Minibinder variants against a Rhodospirillales hemin receptor

Target, the hemin receptor (possibly a single domain of it): MQSMHWEMQMALTNEEVELLRESFREIAIENEQANVRFYEILFEKDPDLQVMFTNDIGRQGAMLMSKLGVIVSEFHNMDLLAPMLGELAIRHVAYGVKEEHYPIVGEALIQLLLETLGDKFTLEAEVVWKKVYLDLSELMIEAAYPDRR

Starting binder, 79 residues: GAEERARRARRELPRIVARMRELAGAMRAAPIGESAEDARELRRVFDAFQFYFSFLPAEERAPYVREFWRLATESDVPF

Predicted structure:
């Protein structure tokens, strides 16, 4: 029986997959400062989040980009990713992350892509990133807050 | 070909994962603010991982994905 997550992932066309992977490659390779910029955007959107971050933002950003790289590479294999994303989401509860933070993170990611890539980040690529992030955040929220209404 | 690239990946990935473990341990031990060189090296090692990882057949990927993910998520902060 297919899960709702698999059906949503399988809706991406080959062209949409390429947009996702190409835009990620551009951020990962051409702009080493993108990771720090992500957290600057995030803290501008929700300053209270800053208290949760005690590590070097450059190091944290490198780890974020590494995790995002795995997700982009393996998003077609949710049997593998889903348990790992669920465990990450549950760990975030202990850090004080709440369900309402997930949309804010998504907005920060989209803004980073827009700022960093400019004209290279097309409207079509933006739609693909939003679809993928919504799928991932829904999976993570379900794992972390199974009693939510 | 694809078979040759997979053979290279099988040879290189264990070395890359061993280096990732070493760097992650050193960075956990380092004072905050003195890890810039280690972060740059970790970035290079993660890039090498992603490069060779892409050559593995899907059925061989899971152990590497799990170990990579574990090393990348040992931070004490969200996301």
């Amino acid at each position: 029986m297919q899960s709702m997550h698999w059906e949503m992932q399988m809706a991406l066309t080959n062209e949409e997959v390429e947009l996702l992977r190409e835009s990620f490659r551009e951020i990962a390779i051409e702009n080493e400062q993108a990771n720090v910029r992500f957290y600057e955007i995030l803290f501008e959107k929700d300053p209270d989040l800053q208290v949760m971050f005690t590590n070097d933002i450059g190091r944290q950003g490198a780890m974020l980009m590494s995790k995002l790289g795995v997700i982009v590479s393996e998003f077609h294999n949710m049997d593998l990713l889903a348990p790992m994303l669920g465990e990450l989401a549950i760990r975030h509860v202990a850090y004080g992350v709440k369900e309402e933070h997930y949309p804010i993170v998504g907005e920060a990611l989209i803004q980073l892509l827009l700022e960093t890539l400019g004209d290279k980040f097309t409207l079509e690529a933006e739609v693909v990133w939003k679809k993928v992030y919504l799928d991932l955040s829904e999976l993570m929220i379900e794992a972390a807050y199974p009693d939510r209404r | 070909g694809a078979e040759e690239r997979a053979r290279r990946a099988r040879r290189e990935l264990p070395r890359i994962v061993a280096r990732m473990r070493e760097l992650a341990g050193a960075m956990r031990a380092a004072p905050i603010g003195e890890s810039a060189e280690d972060a740059r090296e970790l970035r290079r090692v993660f890039d090498a991982f992603q490069f060779y990882f892409s050559f593995l057949p899907a059925e061989e990927r899971a152990p590497y994905v799990r170990e990579f993910w574990r090393l990348a998520t040992e931070s004490d902060v969200p996301f």

The site is mostly helical. Target V70, I71, M84, L85 and L88 form a hydrophobic patch under binder W69, on helix 3. Binder helix 2 runs past target A28, S66 and E74, helix 1 meets target R59, and the C-terminal tail lies among target M52, F53, H92, Y95 and V97.

All structures and binding effects here are computed predictions, and nothing has been measured. Mutations are always in the binder. Each mutant is compared with the working design, the best so far, which at first is the starting binder.

P78→M + F79→T ranks about the same. M78 keeps only target Y95 of the proline's partners, and T79 leaves the phenylalanine's pocket at target H92, V97, Y102 and V105. The contacts do not explain why such losses are tolerated.

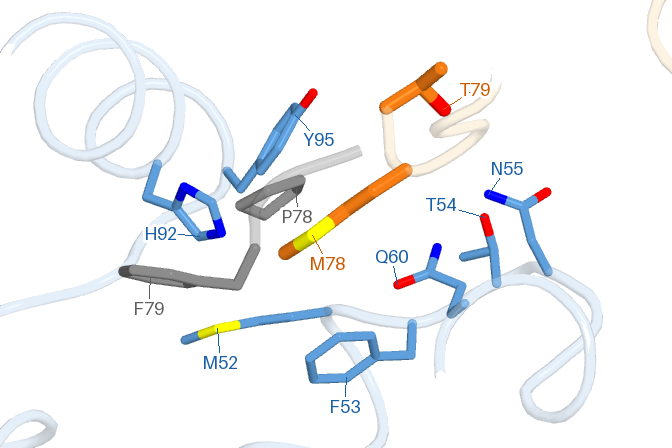
P78→M and F79→T near target F53, H92 and Y95, with the old binder laid onto the new pose, old side chains gray, new ones orange and target residues blue. These views use one predicted model apiece and draw its polar contacts as dashes; only those that persist from model to model count as bonds in the text.

Q50→I + F68→Y leaves the ranking unchanged. Position 50 only grazes the target with either residue. Y68 keeps the ring against target S66 and V70 and adds a hydrogen bond to S66, with no evident benefit.

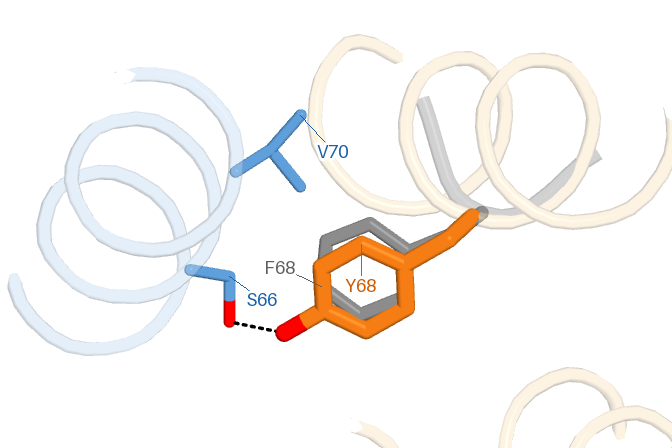
F68→Y beside target S66 and V70.

F68→Y + F79→Y ranks level with the working design. Y68 again rests on target S66 and V70. Y79 stays with target H92 but exchanges V97, Y102 and V105 for L64, K67 and L88, possibly an even trade.

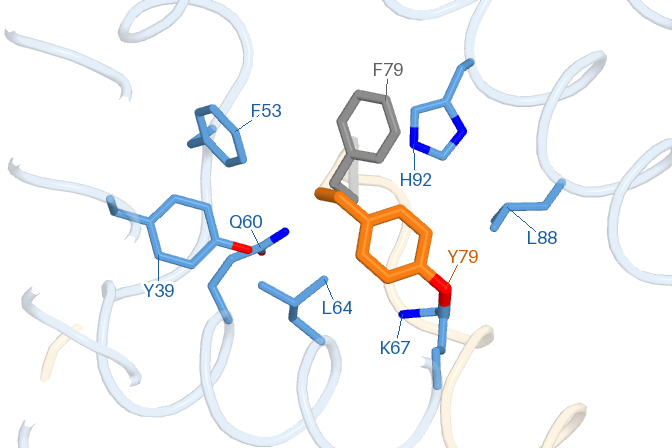
F79→Y among target L64, K67, L88 and H92.

F46→N + A72→K makes no clear difference. N46 largely lets go of target S66, while the long lysine at 72 reaches it. Binder R43 swaps a hydrogen bond to the target A28 backbone for a salt bridge with target E32.

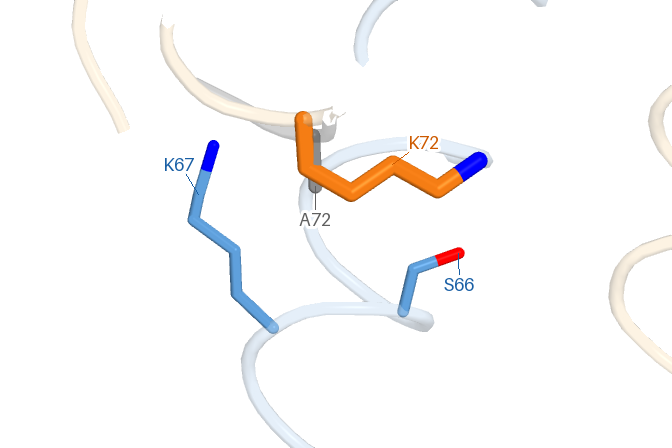
A72→K next to target S66 and K67.

L42→W + V77→E is predicted to bind far more tightly and becomes the working design. L42 has no steady target contact, whereas the larger tryptophan lies against target A62 and M63 and hydrogen-bonds to S66. In the tail, E77 stays against target F53 and N55 and adds hydrogen bonds to T54 and, through its own backbone, Q60. A ring that spans the gap to the target helix plausibly helps, but neither mutation is tested alone.

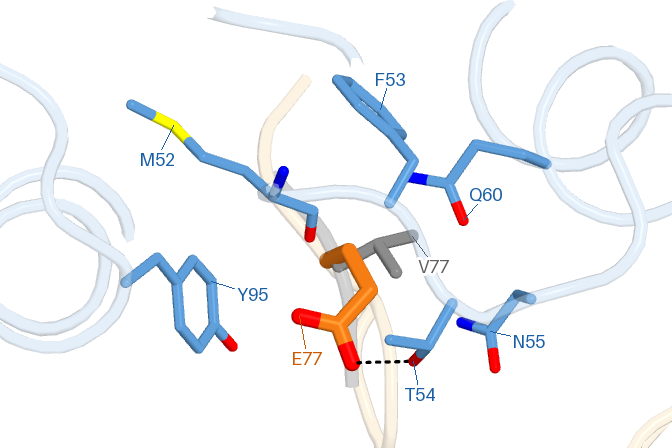
V77→E with target F53, T54, N55 and Q60.

With R43→K + A72→S, the ranking holds steady. K43 keeps the positive charge and hydrogen-bonds to the target A28 backbone, and S72 replaces packing against target K67 with a backbone hydrogen bond. Contacts lost elsewhere, with target D56 and L88, may offset these bonds.

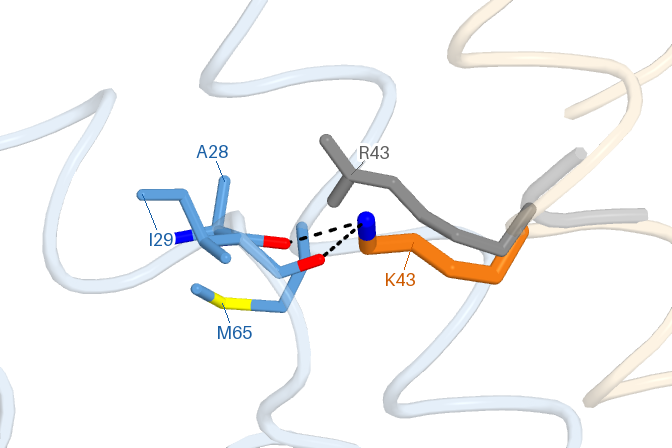
R43→K near target A28, I29 and M65.

M27→Q + P78→V ranks far worse. Q27 still touches target R59 and adds a hydrogen bond to it, while V78 trades target V97 for H92. Elsewhere, binder G33, R40 and W42 lose contacts with target D56, E32 and A62, respectively. A polar residue at 27 or a β-branched one at 78 may disturb how the binder sits, though the local changes look small for so large a drop.

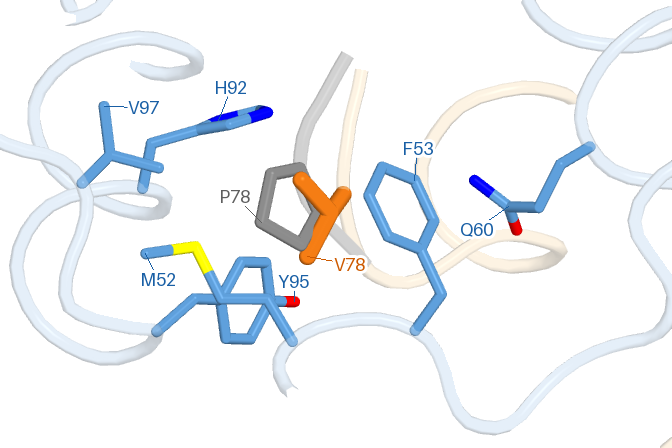
P78→V among target M52, F53, H92, Y95 and V97.

I32→P + E77→S ranks neither higher nor lower. Position 32 stays at the fringe, near target D56. Serine keeps contact with target F53 and hydrogen-bonds to the backbone of T54 and N55, suggesting that 77 needs no negative charge.

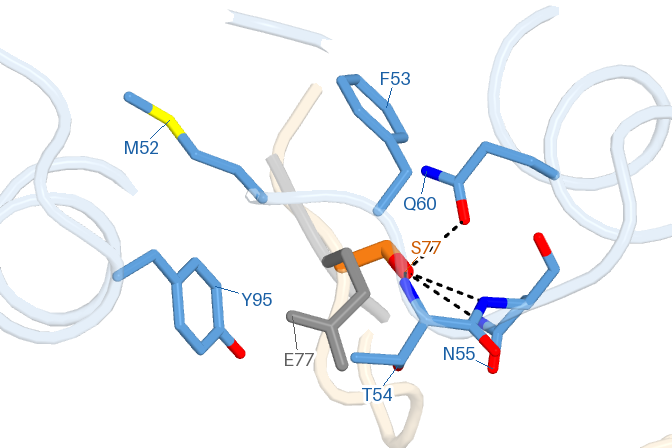
E77→S beside target F53, T54 and N55.

A24→Y + F53→H is predicted to bind more weakly. Y24 reaches target M63, and H53 hydrogen-bonds to target E74, where the binder's phenylalanine simply rests against it. Binder S35 and A72, however, lose target D56 and K67. The bulky tyrosine may shift the binder, or the histidine's bond may not repay the loss of bound water.

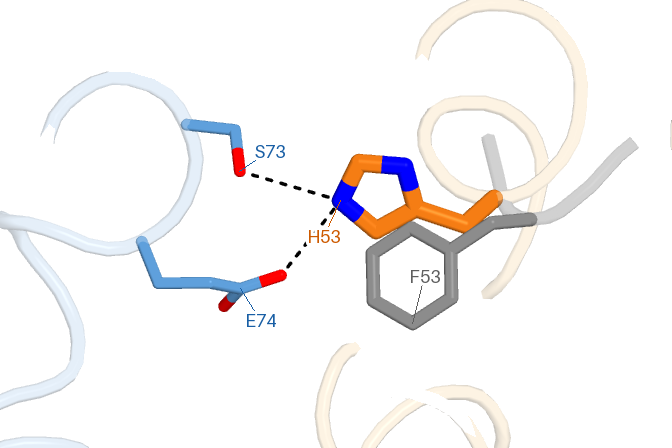
Binder F53→H next to target S73 and E74.

For I32→R + E77→L, predicted binding is essentially unchanged. R32 only brushes target R59. Leucine gives up the hydrogen bonds at 77 and leans on target F53 and Q60, so those bonds appear dispensable, although new contacts from binder M27 and D38 may compensate.

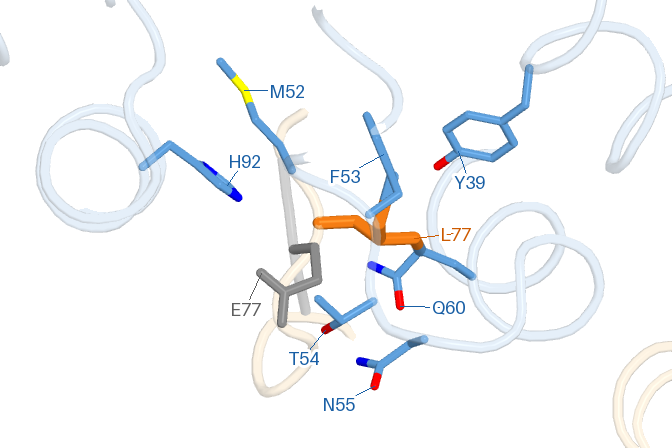
E77→L with target F53, T54, N55 and Q60.

T73→N + E77→G ranks on a par with the working design. N73 hydrogen-bonds to target K67 instead of R91 and leaves target L88, which binder W69 picks up. Glycine keeps only the backbone bond to target Q60. Since the side chain at 77 seems expendable, W42 is the likelier source of the earlier large gain.

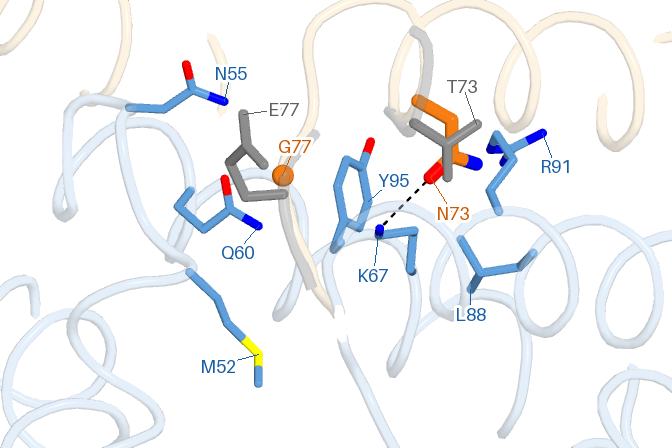
T73→N and E77→G near target Q60, K67, L88 and R91.

A39→I + F68→V ranks better and is carried forward. Alanine at 39 scarcely reaches the target, while isoleucine settles against target G58 and R59. V68 gives up most of the ring's contact with target S66, K67 and V70, and binder W69 regains V70. Because glycine leaves the helix surface exposed at target G58, a larger aliphatic group may fit well there, but the smaller residue at 68 could also contribute.

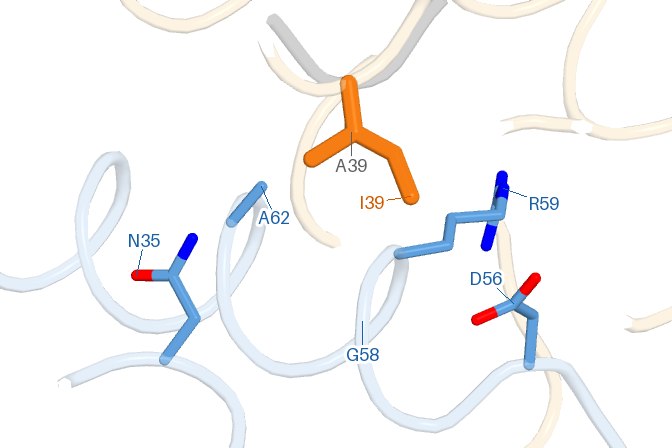
A39→I facing target G58, R59 and A62.

I39→Y + T73→Q ranks lower. The tyrosine meets the same target residues as isoleucine, G58 and R59, so its bulk brings no new partner. Q73 keeps the backbone bond to target R91 but loses threonine's packing with K67 and L88. Either a poorer fit at 39 or looser packing at 73 could be responsible.

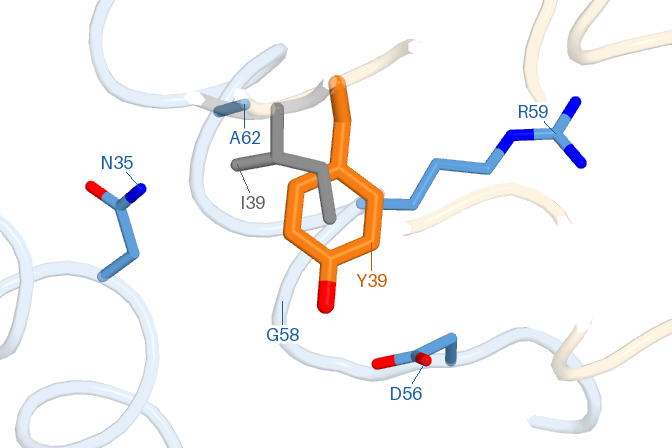
Binder I39→Y facing target G58, R59 and A62.

With R28→E + W69→Y, the binder is predicted to bind more weakly. E28 gains a salt bridge with target R59. Y69 keeps target K67 and M84 and hydrogen-bonds to the M84 backbone, but no longer covers V70, I71, L85 or L88. Uncovering this hydrophobic patch probably costs more than the new polar contacts return.

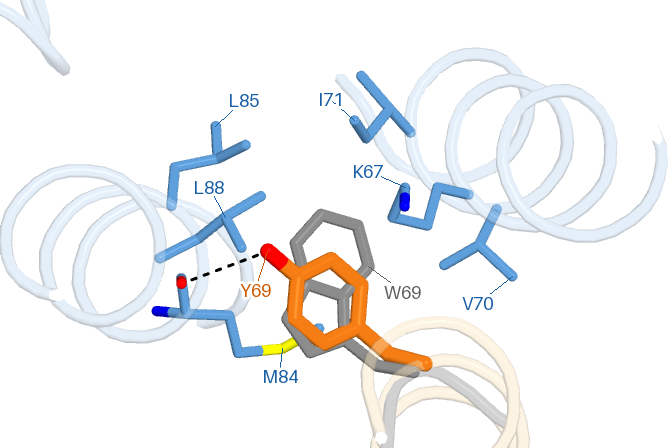
W69→Y with target K67, V70, I71, M84, L85 and L88.

Q50→L + F53→L ranks higher and becomes the working design. L50 sits against target G69, which glutamine hardly reaches, while L53 draws back from target E74. Along the same helix, binder R43 gains target I29 and binder F46 gains target V70. Together, the leucines may let helix 2 seat more snugly.

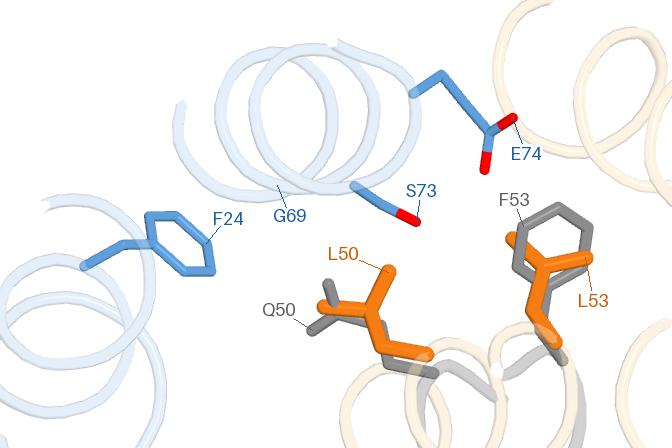
Binder Q50→L and F53→L near target F24, G69, S73 and E74.

W42→H + P78→L ranks much the same. Histidine keeps a ring on target M63 without the hydrogen bond to S66, which suggests that this bond is not essential. L78 loses target Y95 but retains M52, F53, V97 and the backbone bond to Q60.

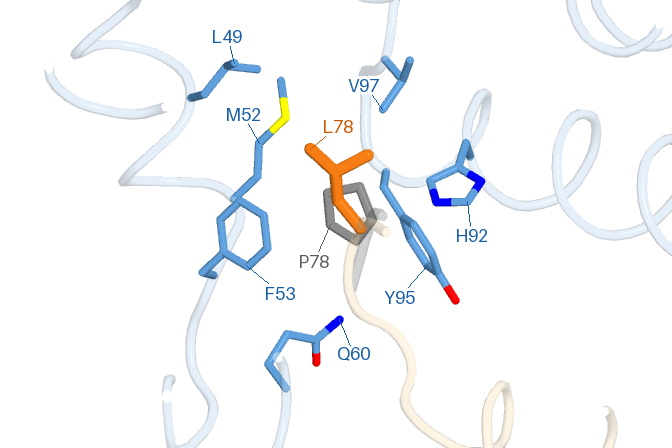
P78→L among target M52, F53, Q60, Y95 and V97.

A72→S + F79→M does not move the ranking appreciably. S72 adds a backbone hydrogen bond to target K67. M79 keeps target H92 and V105 and gains L64 while losing Y39, V97 and Y102, so a flexible nonpolar chain can apparently stand in for the ring.

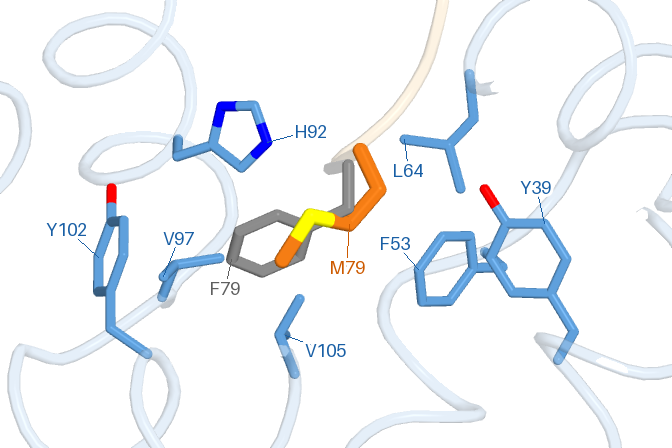
F79→M among target L64, H92, V97, Y102 and V105.

A62→Y + D76→I ranks about even with the working design. Y62 touches target L80 just as alanine does, and I76 has less contact with target Y95 than the aspartate. Neither finds a new partner.

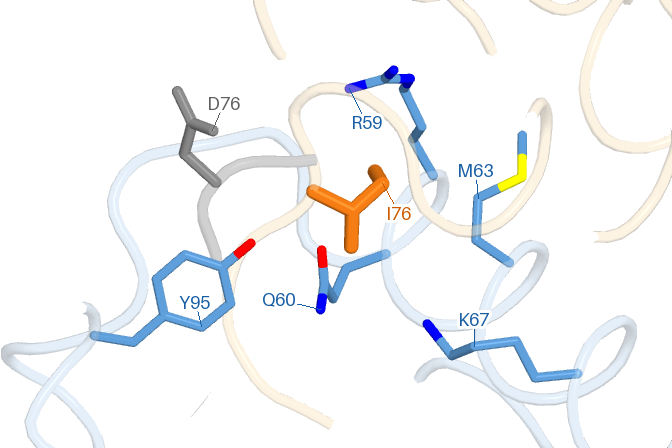
D76→I near target Q60, K67 and Y95.

The best design overall carries A39→I + L42→W + Q50→L + F53→L + F68→V + V77→E. It ranks far better than the start, and its interface is predicted with confidence.

Final sequence: GAEERARRARRELPRIVARMRELAGAMRAAPIGESAEDIREWRRVFDAFLFYLSFLPAEERAPYVREVWRLATESDEPF

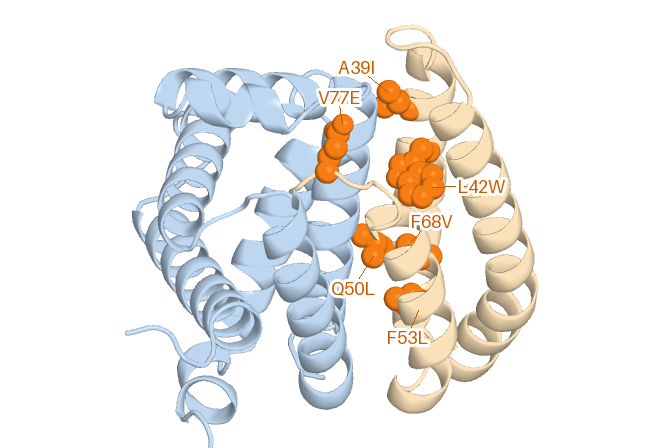
The final complex, with the target pale blue, the binder pale orange and side chains that differ from the start as orange spheres.

Against this target, the predictions favor close nonpolar packing along binder helix 2: isoleucine at 39 against target G58 and R59, an aromatic ring at 42 against target M63, and leucine at 50 against target G69. They also favor aliphatic residues at binder 53 and 68, and keeping tryptophan at 69 over the hydrophobic patch. All these preferences are inferred from paired mutations. Around this core, binder R40 and R43 form modelled salt bridges with target E32, binder D47 with target R25, and binder R61 with target E74.

The binder's tail makes extensive contact yet accepts varied side chains, particularly at 77 and 79. The combinations to avoid, by these predictions, are glutamine at 27 with valine at 78 above all, then tyrosine at 24 with histidine at 53, tyrosine at 39 with glutamine at 73, and glutamate at 28 with tyrosine at 69. An added hydrogen bond or salt bridge is no assurance of tighter predicted binding, especially when packing is lost alongside it.